Student: How can a nanobody grip a surface that mixes oily aromatic rings with charged side chains that prefer water? The target is a response regulator receiver protein from Desulfovibrionaceae, possibly a single domain of it.

Target sequence: MRILVVEDSNTSRMYLQEILKDVTGKETHIGCAASGEEALEKFEERRLAGKGYNLIFMDIILPGIDGLQTLEKIRDIEQKNQTPEDLKSKAIITTALDDATKASRAFFQCEAISYITKPITVEKIQAELNKFGLI

Starting nanobody: EVQLVESGGGLVQAGGSLRLFCAASGFDVEPNIIAWLRQAPGKRREWVALINQRGKRDYAKSVKDRFTISRDNAKNTVSLQMNSLKPEDTAIYFCAKADIEEPMSVRSWGQGTQVTVSS

Predicted complex (target, then binder):
Amino acid sequence: MRILVVEDSNTSRMYLQEILKDVTGKETHIGCAASGEEALEKFEERRLAGKGYNLIFMDIILPGIDGLQTLEKIRDIEQKNQTPEDLKSKAIITTALDDATKASRAFFQCEAISYITKPITVEKIQAELNKFGLI
Amino acid sequence: EVQLVESGGGLVQAGGSLRLFCAASGFDVEPNIIAWLRQAPGKRREWVALINQRGKRDYAKSVKDRFTISRDNAKNTVSLQMNSLKPEDTAIYFCAKADIEEPMSVRSWGQGTQVTVSS
């Protein structure tokens, strides 16, 4: 499994990495980005290398372009490259925002599979990964 | 068996109006998020409008103040009133269902309803 974590807080990013290593095991590759722009660079770099990310954790609040804008651009990359539907990256939004508008954009426009409000816990991550058959 | 069936599409002149309907079966529209999406030729599907379980409505910027989403719980339908139509609104329109645990169960957008706006 290849996971990209996009979160500008170093503490929050490291915590999510620890949870993911615990839940998904030692063979999982976890890439990190602190901004939307960095996320796009890493997504494209791994895609071109034939080792693209399967799963993305995306915080909405990021410096520069926000997380939904970032994910929308990732979807544009996948469409331009005609990525098969079953190989498109799965996206989970993490956010402090409880906003129906952001939730609807995450699901319908950005094609997220889940929208998780902070605080992030092992229990929340395990539940969502199990729900979608990722563990 | 969850089904969403779109209707009401057609050809209309720019500046005109059209009303789309989404008929639901196998579930109730009220406790769910129902959305309208559209897909123009050569573009990926985009969100147009939604109505959530509390009746809050929201719209894409490109259609705000021109389109109105409504829910009729007695008929178990969702409708989209489209006013002041523009050629760029030309697309196949789909309705879709989502909730928090299953972000999208898209059973009706296989065919959709065509809206064509002529200049």

Tutor: It must cover the rings while leaving each charge paired or solvated. Every structure and binding outcome here comes from computation, not experiment. Numbering is sequential along each chain, and mutations are always in the binder.

Student: What about A to Y at position 98 and P to H at 103, in CDR3?

Tutor: The starting design has no reliable placement, so its contacts are unknown. The predicted effect is neutral, and this mutant's placement is equally uncertain.

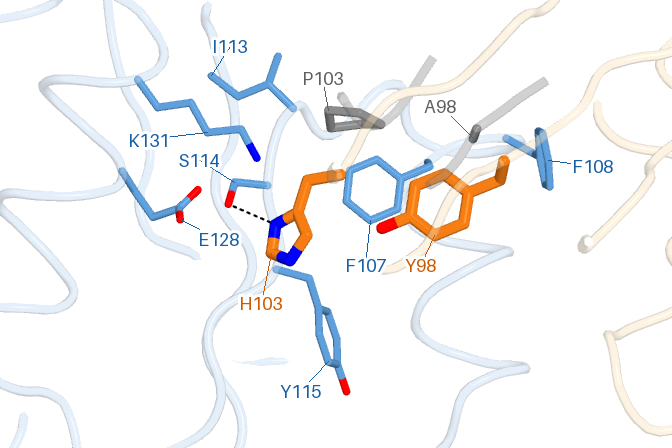
Y98 and H103 near target F107 and Y115, with old side chains gray, new ones orange and target residues blue. Here and below, any dashes link polar atoms that lie close in one sampled model; only those that persist from model to model count as bonds in the text.

Student: And D to N at position 58, in CDR2, with I to L at 100, in CDR3?

Tutor: Again the original contacts are unknown. The mutant comes out behind in the prediction, with no dependable structure to explain why.

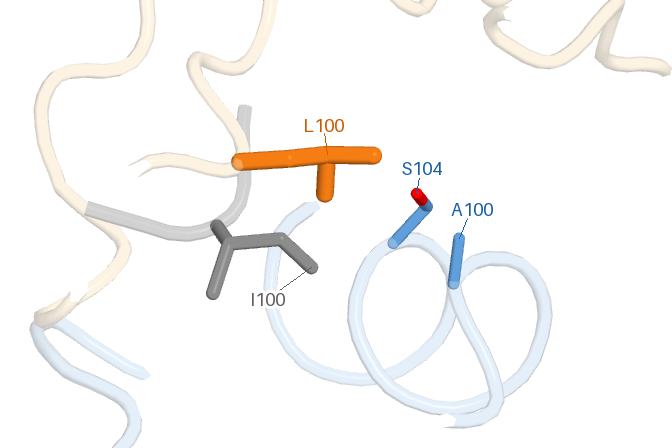
I to L at 100 near target A100 and S104, with the old binder overlaid on the new pose.

Student: Suppose CDR3 takes I to L at position 100, P to G at 103, M to D at 104 and R to I at 107?

Tutor: Together they are predicted to stabilize the complex, making this the current lead. L100 rests against target A103, S104 and F107, while I107 covers target F107 and F108. Target K131 hydrogen-bonds to the G103 backbone and forms a salt bridge with D104. Covering rings and pairing a charge probably help, though no single mutation can take credit.

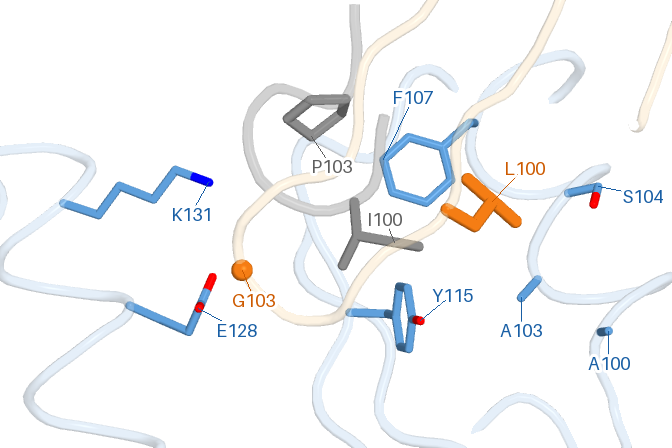
L100 and G103 replacements near target F107, Y115 and K131.

Student: How about N to I at position 52, in CDR2, and E to V at 101?

Tutor: N52 hydrogen-bonds to target T101, and binder E101 grazes target Y115. The predicted effect is positive, so both carry forward. Yet I52 only brushes target A100, T101 and S104, V101 has no steady partner, and binder E102 loses packing against target K124. These contacts don't explain the gain.

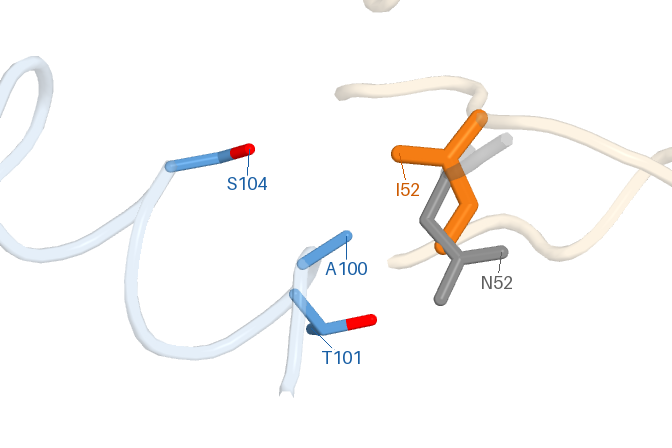
N to I at 52 beside target A100, T101 and S104.

Student: What of E to Y at position 102, G to L at 103, S to R at 105 and I to T at 107?

Tutor: E102 lies along target strand residues Y115 to T117, hydrogen-bonding to T117 and pairing with target K124. G103 bonds backbone to backbone with Y115, S105 touches target F107, and I107 covers F107 and F108. The mutant is predicted to destabilize the complex severely and has no credible placement. Losing the strand contacts may contribute.

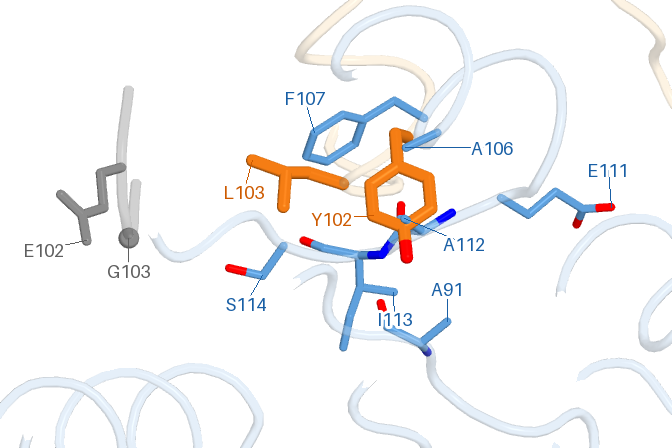
Y102 and L103 replacements on the earlier pose, near target F107 and S114.

Student: And D to G at position 28, in CDR1?

Tutor: D28 has no lasting target contact. The prediction is essentially unchanged, probably because glycine has none either. The current lead stays.

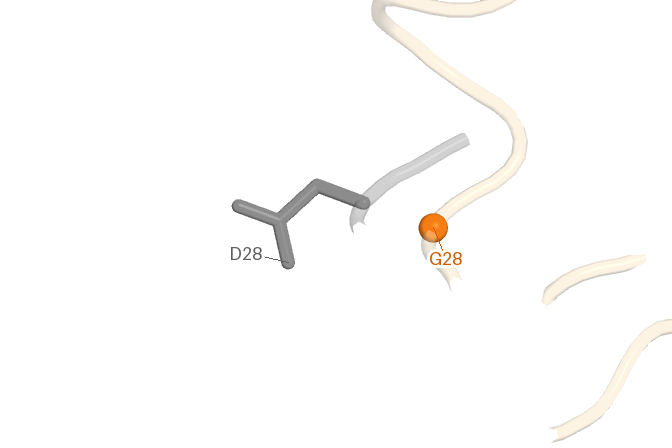
D to G at 28, with no target residue nearby.

Student: What about L to V at position 50, L to Y at 100, E to M at 102 and G to K at 103?

Tutor: L50, in CDR2, skims target S104 and R105, L100 lies against that helix, and E102 and G103 hold the strand. This mutant falls far behind in the prediction. Its placement is unresolved, but methionine cannot supply glutamate's salt bridge, and tyrosine may crowd the helix.

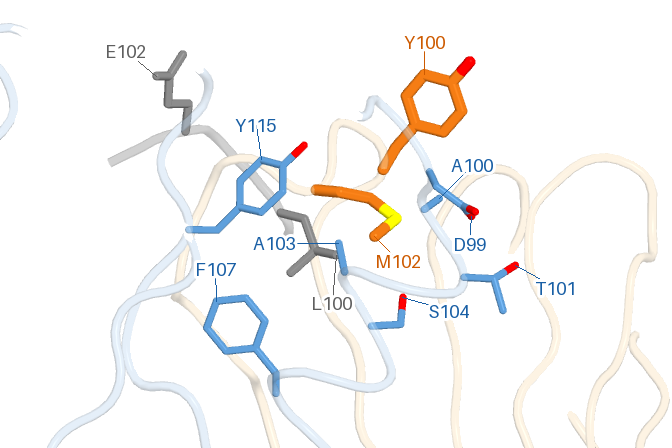
M102 and Y100 replacements on the earlier pose, near target A103, F107 and Y115.

Student: Take I to E at position 33, K to T at 56, A to V at 96 and I to Y at 107.

Tutor: I33, in CDR1, brushes target A100, S104 and F108, and K56 hydrogen-bonds to target T101. A96 and I107 both meet F108. The predicted effect is strongly negative, with no trustworthy pose. Extra bulk and a charge near that ring are plausible causes.

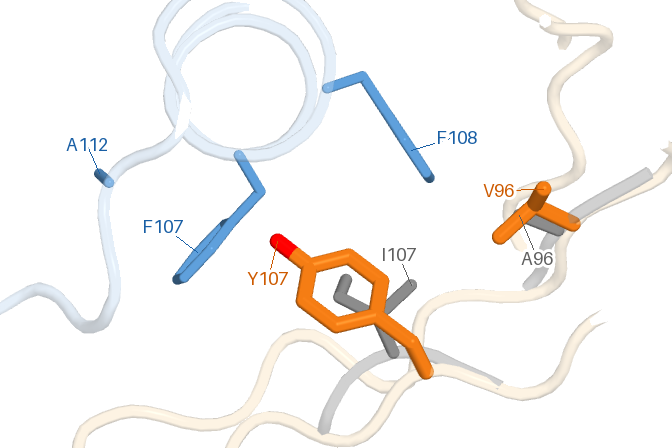
Y107 and V96 replacements near target F107 and F108.

Student: What about I to S at position 33 with K to I at 97?

Tutor: Both old residues lightly touch target F108. The prediction comes out level, so neither mutation is kept. S33 hydrogen-bonds to target S104, I97 still grazes F108, and binder L50 replaces I107 against that ring. Gains and losses may cancel.

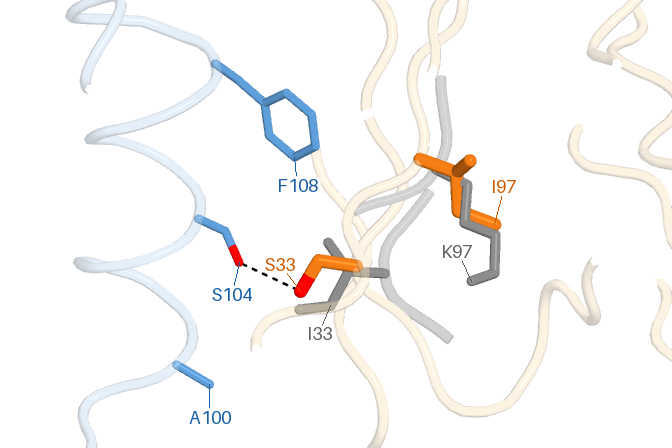
S33 and I97 replacements near target S104 and F108.

Student: And I to L at position 33, D to I at 58, G to A at 103 and D to N at 104?

Tutor: I33 and D58 skim the target helix, G103 bonds to target Y115, and D104 pairs with target K131. Predicted destabilization is large, and no clear pose remains. Neutralizing D104 or restricting the glycine backbone could be responsible.

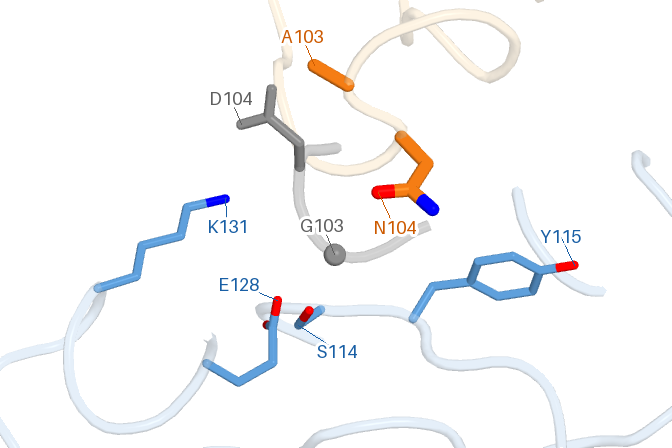
A103 and N104 replacements on the earlier pose, near target Y115 and K131.

Student: What does A to L at position 35 do?

Tutor: A35, in CDR1, sits against target F108. This mutation alone is predicted to destabilize the complex greatly. The binder loses its defined placement, suggesting room for a methyl group but not for leucine.

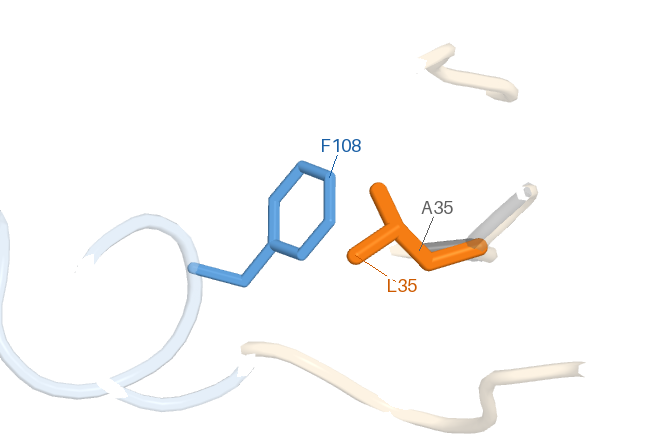
A to L at 35 on the earlier pose, beside target F108.

Student: How about L to N at position 100, E to Q at 102, G to H at 103 and S to M at 105?

Tutor: L100 and S105 touch target F107, while E102 and G103 hold the strand. The mutant comes out behind in the prediction. N100 loses steady contact, Q102 merely grazes target Y115, and binder I107 leaves F107. M105 still meets F107, H103 bonds to target E128 and K131, and CDR2 gains helix packing, but these apparently cannot compensate.

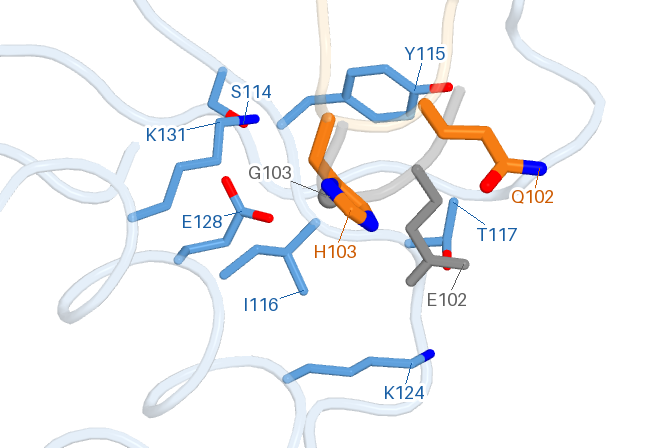
Q102 and H103 replacements near target Y115, K124, E128 and K131.

Student: And A to L at position 98?

Tutor: A98 rests on target F108. The predicted effect is strongly positive, and this becomes the current lead. L98 reaches target S104, F107 and F108. Binder L50 gains packing on S104 and F108, and I52 on target T101, although L100 gives up S104. Leucine probably fills a hollow that alanine leaves empty. Tyrosine here brings no gain in the starting design, but alongside another mutation and in a different loop sequence.

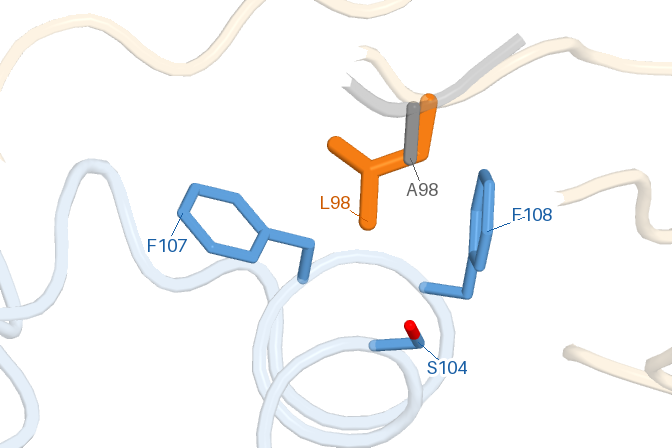
A to L at 98 beside target S104, F107 and F108.

Student: What of I to V at position 33, R to K at 57, D to Y at 99 and E to P at 102?

Tutor: I33 brushes the target helix, R57 and D99 lack steady partners, and E102 engages the strand and target K124. The mutant lands far behind in the prediction, without a reliable pose. Proline is the likeliest cause, since it removes both the carboxylate and a backbone hydrogen-bond donor.

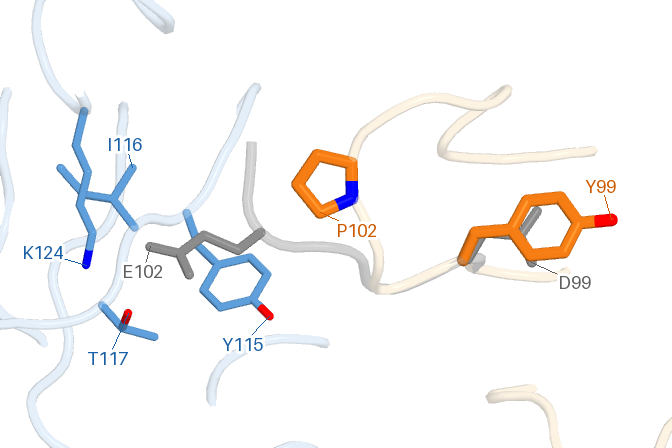
P102 and Y99 replacements on the earlier pose, near target Y115, T117 and K124.

Student: And A to F at position 96?

Tutor: A96 contacts target F108. The predicted effect is negative. F96 keeps that contact and binder R44 gains a hydrogen bond to the target Q109 backbone, but binder L50 and I107 lose F108, and L50 also loses target S104. The larger ring seems to displace its neighbours.

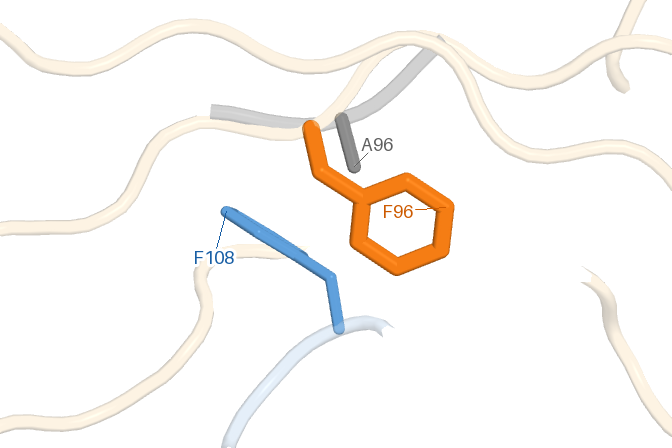
A to F at 96 beside target F108.

Student: What about D to L at position 58, V to W at 101, E to Q at 102 and I to T at 107?

Tutor: D58 and E102 form salt bridges with target R105 and K124, respectively. V101 grazes target Y115, and I107 covers target F108. The mutant is predicted to destabilize the complex sharply. Its contacts are uncertain, but removing both charges and a hydrophobic side chain could explain it.

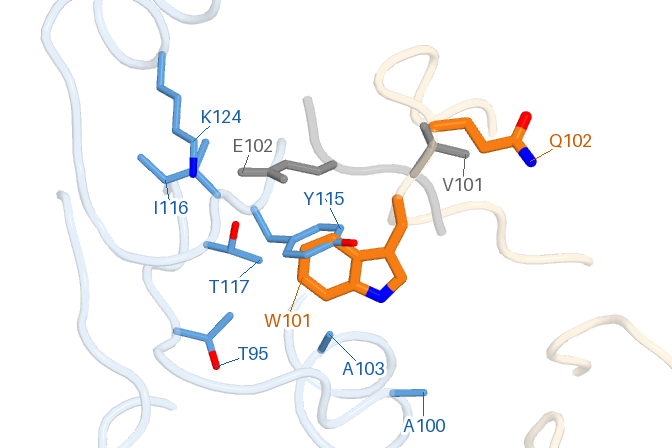
Q102 and W101 replacements on the earlier pose, near target Y115, T117 and K124.

Student: Which design fares best overall?

Tutor: The current lead, carrying I52, L98, L100, V101, G103, D104 and I107. It is far ahead of the start in the prediction, with moderate confidence in its interface.

Its sequence: EVQLVESGGGLVQAGGSLRLFCAASGFDVEPNIIAWLRQAPGKRREWVALIIQRGKRDYAKSVKDRFTISRDNAKNTVSLQMNSLKPEDTAIYFCAKLDLVEGDSVISWGQGTQVTVSS

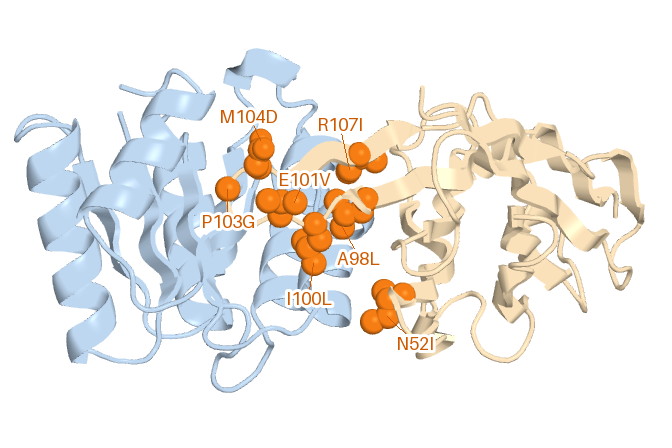
The whole complex, with target pale blue, binder pale orange and mutated side chains as orange spheres.

Student: So what does this target want from a binder?

Tutor: The predictions favor a fitted hydrophobic cover over target F107 and F108: leucines at binder positions 98 and 100, supported by L37, W47, L50 and I107, with small alanines at 35 and 96. Along the target strand, they favor E102 and G103 for hydrogen bonding. Around the edge, they favor complementary charges, pairing binder D58, E102 and D104 with target R105, K124 and K131, and binder R44 with target D76 and E111.

They disfavor bulk at 35 and 96. Replacing E102, G103, D104 or I107 also looks costly, although that evidence comes only from combined mutations.